Biochemist: The target is a B-cell receptor CD22-like protein from Pleuronectes platessa.

Target sequence: MSSEVTEGQTIAVNCTVESFPQSTLTLMTINTNNQAEIITENNLNSRPINSLSHTFNVTSADAGLYVCRAQNTEGSKDSEWEELVVKYSPNHVTVQANPGLDVKENVSLTLSCSAESNPPVSSVTWRKTTDGREEIIQQTQTQTFRVNSASPSDSGLYSCEATNDIGSGKSQPAEVKVRCE

Starting binder: QSFSFIRIRFLARPLNGNIKEDAEEIAREFREEEERYDRYYEEWKESGTDETFEEFLYRKLKEQ

Backbone model:
Amino acid sequence: MSSEVTEGQTIAVNCTVESFPQSTLTLMTINTNNQAEIITENNLNSRPINSLSHTFNVTSADAGLYVCRAQNTEGSKDSEWEELVVKYSPNHVTVQANPGLDVKENVSLTLSCSAESNPPVSSVTWRKTTDGREEIIQQTQTQTFRVNSASPSDSGLYSCEATNDIGSGKSQPAEVKVRCE
Amino acid sequence: QSFSFIRIRFLARPLNGNIKEDAEEIAREFREEEERYDRYYEEWKESGTDETFEEFLYRKLKEQ
Repeated sequence: MSSEVTEGQTIAVNCTVESFPQSTLTLMTINTNNQAEIITENNLNSRPINSLSHTFNVTSADAGLYVCRAQNTEGSKDSEWEELVVKYSPNHVTVQANPGLDVKENVSLTLSCSAESNPPVSSVTWRKTTDGREEIIQQTQTQTFRVNSASPSDSGLYSCEATNDIGSGKSQPAEVKVRCE
Repeated sequence: QSFSFIRIRFLARPLNGNIKEDAEEIAREFREEEERYDRYYEEWKESGTDETFEEFLYRKLKEQ
């Protein structure tokens, strides 16, 4: 089973057990934020139900597998594993150039927009700034902007903005220089 | 035998809420659920019915 949340939401993980005798509970996870919590102060009485809850503001580092372990004098039992999937807008957005940002005229030049994103990037907007004027030069689903034969007029500042269902992220501008032969 | 069930689940609040208020709302929701189960459990114990607790609980919840 998986649960999907968006980074920045307040979420809770809850463990519930019915057992005789009443059990202590430990929440366990396999991610970069390993957390365990034991609730033992509730009355060990005739009631079979015990629960443990952990509430937090979610980040991408919290994504992973979660399980609860119940323990009493008779033994222990684990829940099913539950996956937490954390969605977020594109971030760490960068422009990369092949063969490079400084090329001779008449060379093929490809700019690529790279991002961390969940869900995957669904569209990219390319912008070029020349003499302080910014304009959109491409708005498609592809992550690349291609110049088949570079000319000096292709020089300028290029940025990409990556978009997924959650939001958008924008790169730092990259300066492209096309040198005359 | 010793364990009838164990479960894990997630509950989330909408984005851009107040984290403290959202956390209090979640905690209240879980507390109310546990308290409701505790009340029905005590009722079941005292009722003398031959229903299991699960059968009793389901019937009580349908009556609401």

Structural biologist: Every structure and binding outcome here comes from computed models of the interface, not from measurement.

Biochemist: The first round is F10I. What does that phenylalanine touch?

Structural biologist: Phe10, on the binder's strand, lies against target Ser3, Val13, Tyr66, Glu82 and Leu84. With isoleucine, predicted affinity is far lower, and no reliable bound structure emerges. A smaller, branched side chain probably cannot cover this largely hydrophobic patch.

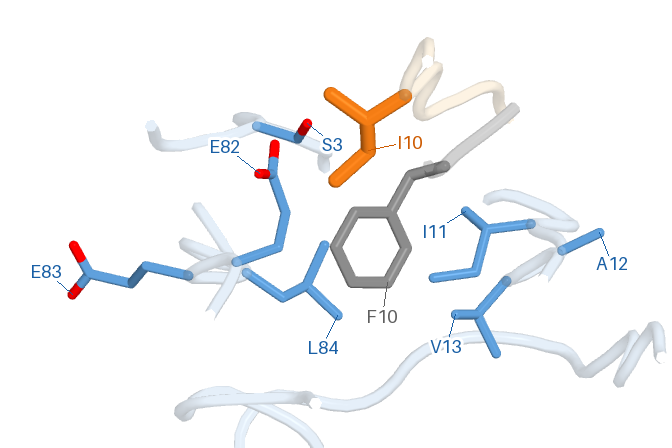
F10I overlaid on the earlier design's pose, with the old side chain gray, the new one orange, and target residues including Val13, Glu82 and Leu84 blue. Here and below, any dashes link polar atoms that lie close in one sampled model; a bond that most other predictions lack is treated as absent in the text.

Biochemist: What about L15F, in the loop after that strand?

Structural biologist: Leu15 rests on target Gly8 and Gln9, and the substitution makes the modelled interaction weaker. The ring only grazes target Gln9 and Thr10, so it seems to fit less closely than leucine.

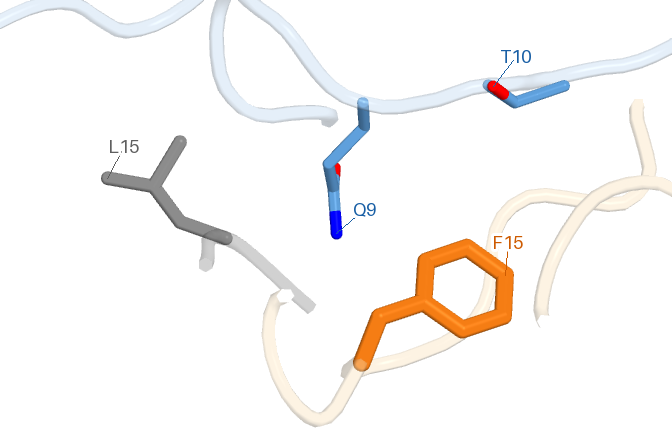
L15F near target Gln9 and Thr10, with the old binder overlaid on the new pose.

Biochemist: And F30L, in the binder's first helix?

Structural biologist: Phe30 contacts target Ala12, Asn14 and Ser53. Predicted affinity is higher with leucine, so this becomes the reference. Leu30 keeps only target Asn14, while binder Phe10 gains target Glu83. Less bulk may let the binder settle better, though the contacts hardly explain the gain.

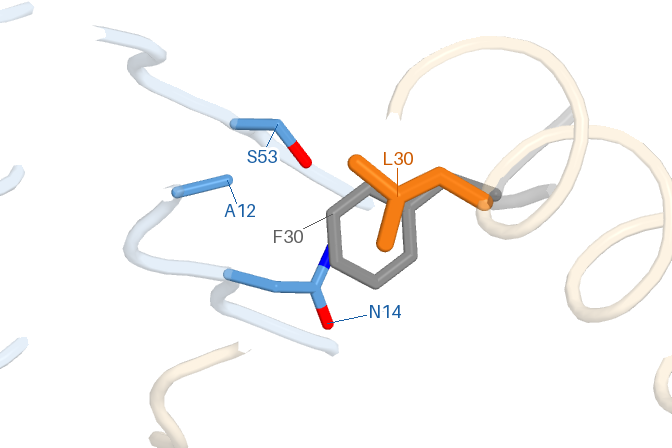
F30L beside target Ala12, Asn14 and Ser53.

Biochemist: Further along that helix, what does D38Y replace?

Structural biologist: A salt bridge from Asp38 to target Arg47. The modelled interaction gets stronger, and the substitution is kept. Tyr38 lies against target Arg47 and Pro48, while binder Glu35 forms a bridge to that arginine and binder Glu34 loses one. The ring probably adds packing while a neighbor supplies the charge pairing.

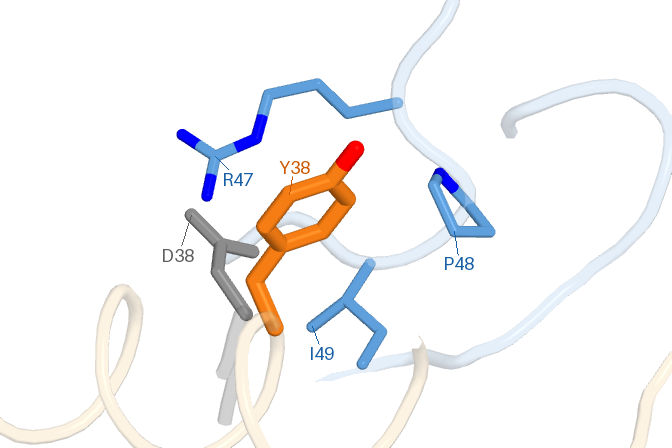
D38Y with target Arg47, Pro48 and Ile49.

Biochemist: How does I8L fare, on the strand?

Structural biologist: Ile8 sits against target Val13, Tyr66, Val67, Cys68, Ser79 and Glu82. Predicted affinity is about the same, so the reference stands. Leucine retains all those partners except Ser79, suggesting that either aliphatic shape fits.

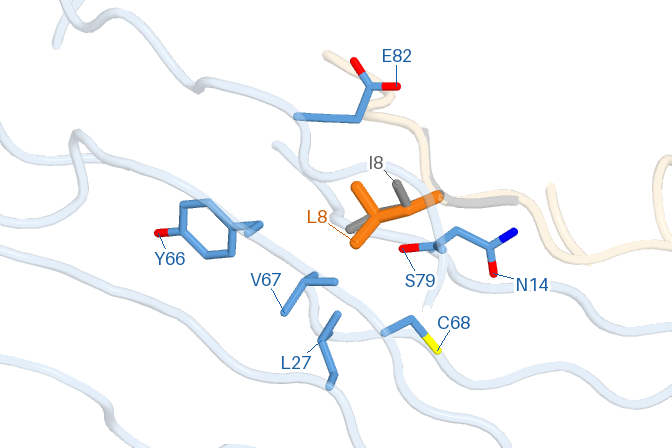
I8L among target Tyr66, Val67, Cys68, Ser79 and Glu82.

Biochemist: What happens with F10A?

Structural biologist: Phe10 still occupies its patch around target Val13, Tyr66 and Leu84. Alanine leaves the modelled interaction much weaker, without a dependable pose. A methyl group presumably leaves most of that surface uncovered.

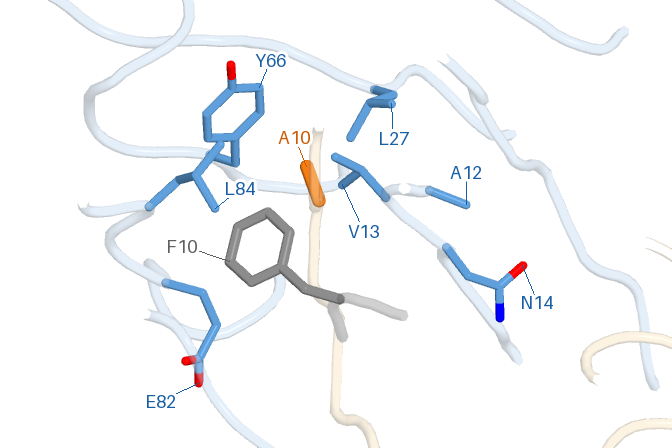
F10A overlaid on the earlier pose, near target Val13, Tyr66 and Leu84.

Biochemist: And E33N, in the first helix?

Structural biologist: Glu33 only brushes target Asn14. Predicted affinity is far lower, and the binder cannot be placed with confidence. So faint a contact doesn't explain this, although asparagine's poorer helix propensity might contribute.

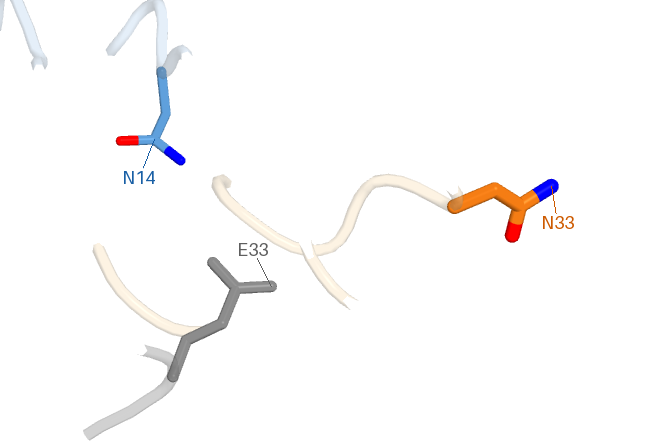
E33N overlaid on the earlier pose, beside target Asn14.

Biochemist: The next round combines F3V, D22V, E33L and E34M. Where do they sit?

Structural biologist: Phe3, in the binder's opening loop, contacts target Ser19, Ala70, Asn72 and Gly75 through Lys77. In the helix, Asp22 meets target Thr10, Glu33 skims target Asn14, and Glu34 touches target Asn50. The modelled interaction gets much weaker, with no trustworthy arrangement. Losing the ring's broad contact is a plausible cause, but so is stripping charges from the helix.

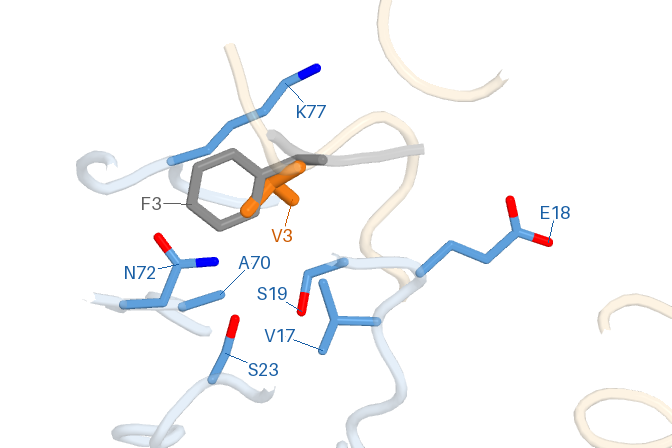
F3V with target Ser19, Ala70, Asn72 and Lys77.

Biochemist: What does F10G do?

Structural biologist: It removes the ring lying against target Val13, Tyr66 and Leu84. Predicted affinity is far lower, and the pose is uncertain. Glycine offers the patch no side chain and may also loosen the strand.

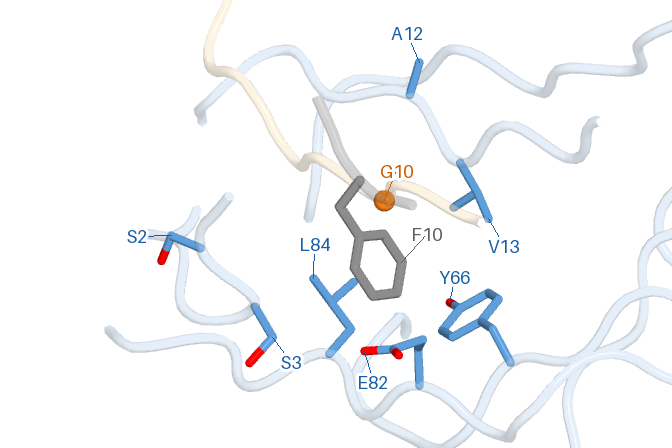
F10G overlaid on the earlier pose, near target Val13, Tyr66 and Leu84.

Biochemist: How about I8L, L11D, I26L and A27K together?

Structural biologist: On the strand, Ile8 contacts the target around Val13 and Cys68, and Leu11 makes a backbone hydrogen bond with target Ala12. In the helix, Ile26 covers target Thr10, Ile11 and Ala12, while Ala27 has no lasting partner. The modelled interaction gets stronger, and all four enter the reference.

Asp11 keeps the backbone bond and adds a hydrogen bond to target Asn14. Lys27 reaches target Thr55, and binder Leu30 picks up target Ser51 and Ser53. Leu26 keeps the old partners, and Leu8 again gives up only target Ser79. Since I8L alone made little difference, the gain probably comes from the others, but none can be singled out.

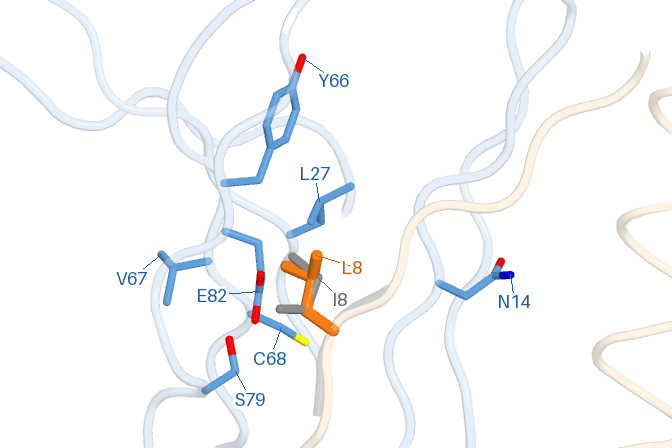
I8L near target Tyr66, Val67, Cys68 and Glu82.

Biochemist: What comes of F10Y?

Structural biologist: Phe10 spans target Ser3, Val13, Tyr66 and Glu82 through Leu84. With the added hydroxyl, predicted affinity is far lower. Tyr10 contacts target Leu27 and Cys68 but loses target Ser3, Glu83 and Leu84, and binder Ser2 loses its hydrogen bond to target Asn72. The site seems to need phenylalanine's particular shape and nonpolar tip.

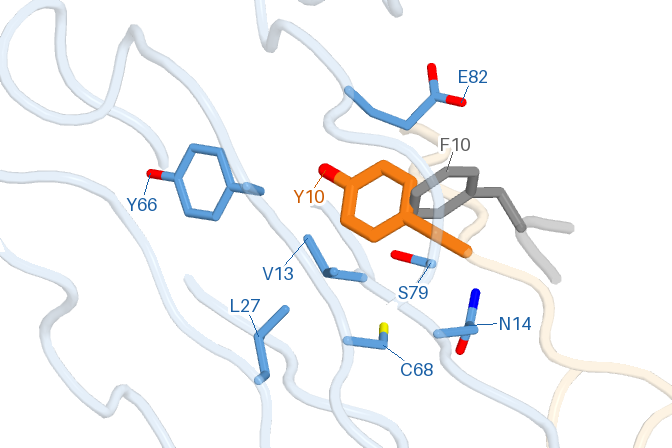
F10Y near target Val13, Leu27, Tyr66 and Cys68, with the old binder overlaid on the new pose.

Biochemist: And I19S, K27Y, L30D and E33D, all in the first helix?

Structural biologist: Ile19 touches target Asn57, Lys27 meets target Thr55, Leu30 covers target Asn14, Ser51 and Ser53, and Glu33 grazes target Thr16. The modelled interaction becomes much weaker. Tyr27 packs against and hydrogen-bonds to target Ser53, but Ser19, Asp30 and Asp33 hold no stable contacts. Binder Asp22 and Leu26 lose target Thr10, which binder Leu15 gains, and binder Arg13 loses its bond to target Gln9. Short polar side chains may loosen the helix's packing, though no substitution is isolated.

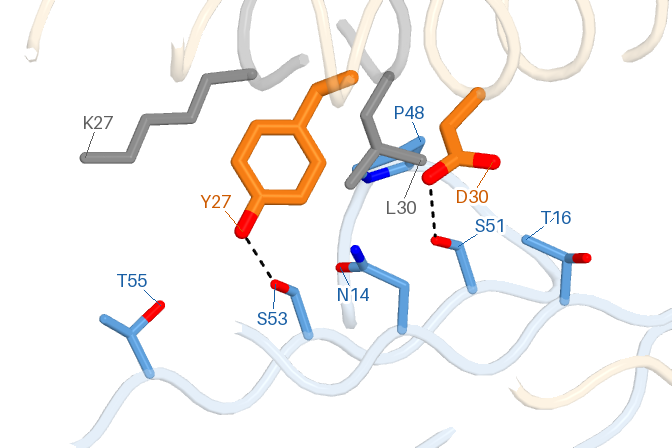
K27Y and L30D near target Asn14, Ser51, Ser53 and Thr55, with the old binder overlaid on the new pose.

Biochemist: What about F10L, L15F, D22S and E35T?

Structural biologist: Phe10 fills its usual patch, Leu15 lies on target Gly8 and Gln9, Asp22 touches target Thr10, and Glu35 pairs with target Arg47. Predicted affinity is much lower, and no convincing complex forms. Earlier rounds make both F10L and L15F suspects, but removing the salt bridge could also matter.

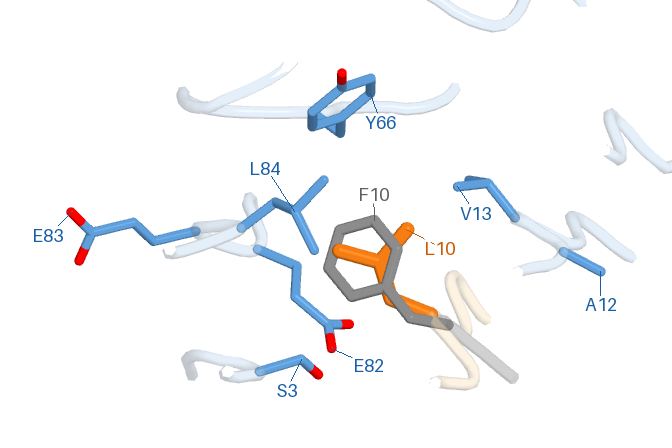
F10L with target Val13, Tyr66, Glu82 and Leu84.

Biochemist: How does I19P turn out?

Structural biologist: Ile19, early in the first helix, contacts target Asn57. The modelled interaction is essentially unchanged, and the reference stays. Pro19 merely brushes target Thr10, so the old contact appears dispensable, and proline is often tolerated near a helix's start.

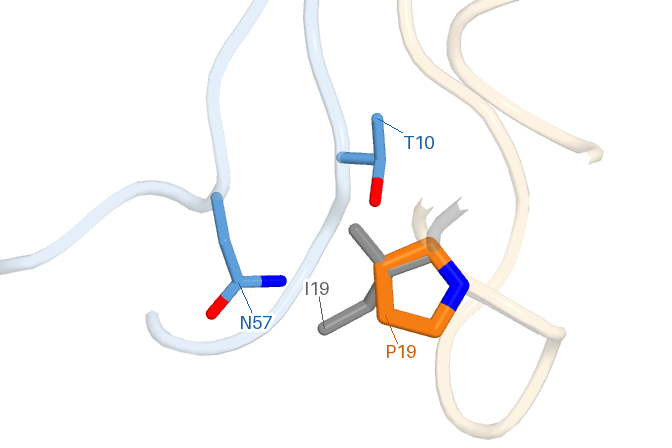
I19P with target Thr10 and Asn57.

Biochemist: And Y41M, toward that helix's other end?

Structural biologist: Tyr41 lies across target Glu18, Pro48 and Ile49. Methionine makes predicted affinity far lower. It keeps only target Ile49, which binder Phe53 now loses. Binder Lys27 also loses target Thr55, although binder Leu8 gains target Cys15. The broad ring probably braces this end of the interface better than a flexible chain.

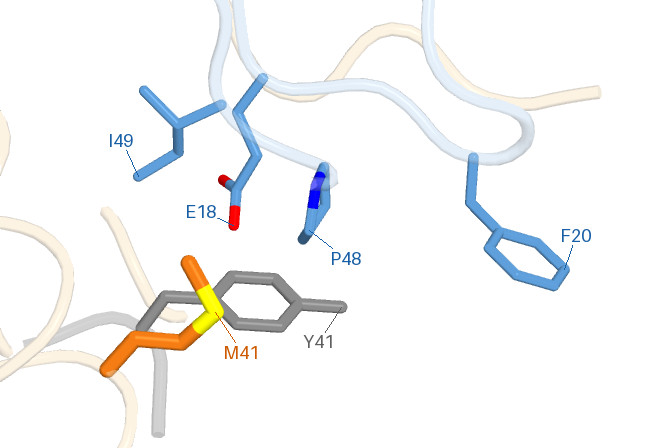
Y41M near target Glu18, Pro48 and Ile49.

Biochemist: What does D50S change?

Structural biologist: Asp50, in a binder loop, has no persistent target contact. Predicted affinity stays about level, so the substitution isn't kept. Ser50 has no steady partner either, which likely explains the result, although binder Glu34 regains a salt bridge with target Arg47.

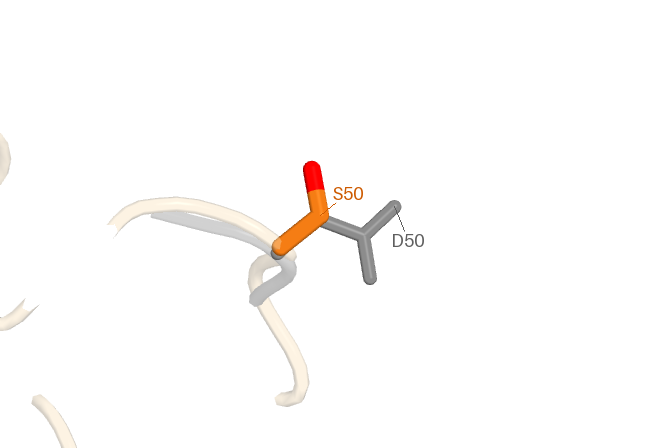
D50S, with no target residue close enough to draw.

Biochemist: And F5L, on the strand?

Structural biologist: Phe5 rests on target Thr16 and Glu18, and its backbone hydrogen-bonds with that of Glu18. The modelled interaction gets much weaker. Leu5 still touches that glutamate but loses the backbone bond and target Thr16. Binder Ser4 stops packing against target Glu18, and binder Ile6 loses target Cys68 and Arg69. The ring may help hold this stretch of strand in place.

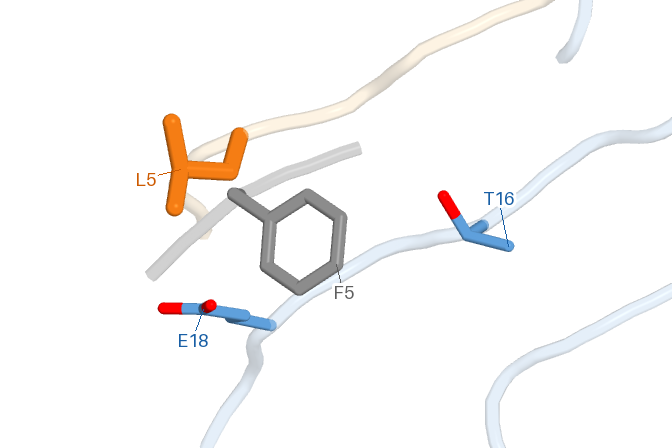
F5L beside target Thr16 and Glu18.

Biochemist: Which design comes out best overall?

Structural biologist: The one carrying I8L, L11D, I26L, A27K, F30L and D38Y. Its predicted affinity is far higher than the starting binder's, and its interface is modelled with confidence.

Final binder: QSFSFIRLRFDARPLNGNIKEDAEELKRELREEEERYYRYYEEWKESGTDETFEEFLYRKLKEQ

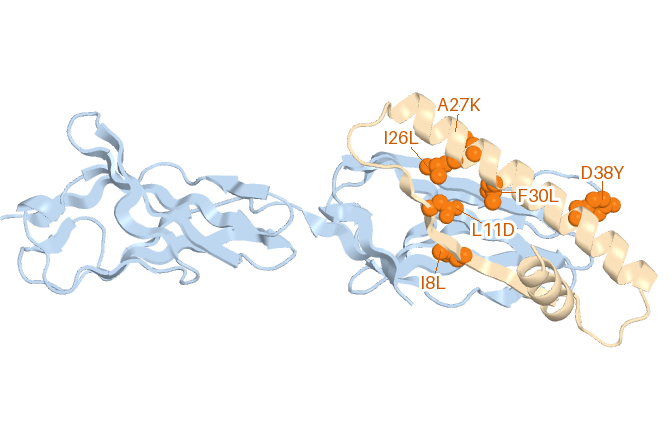
The final complex, with the target pale blue, the binder pale orange, and side chains that differ from the start as orange spheres.

Biochemist: So what does this target want from a binder?

Structural biologist: The predictions favor a strand that pairs backbone to backbone along target Thr10 through Phe20. On the binder, they favor phenylalanine at 5 and 10, isoleucine or leucine at 8, and leucine over phenylalanine at 15. Binder Phe3 and Ile6 also pack broadly, though neither is tested alone.

Along the binder's helix, they favor leucine at 30, glutamate over asparagine at 33, and tyrosines at 38 and 41 against the target's Arg47 and Pro48 loop, with a glutamate nearby to pair with the arginine. Binder Asp11, Leu26 and Lys27 are supported only as a group, while positions 19 and 50 tolerate proline and serine, respectively. The models argue against shrinking binder Phe5, Phe10 or Tyr41, adding a hydroxyl to Phe10, or lining the helix's contact face with short polar side chains.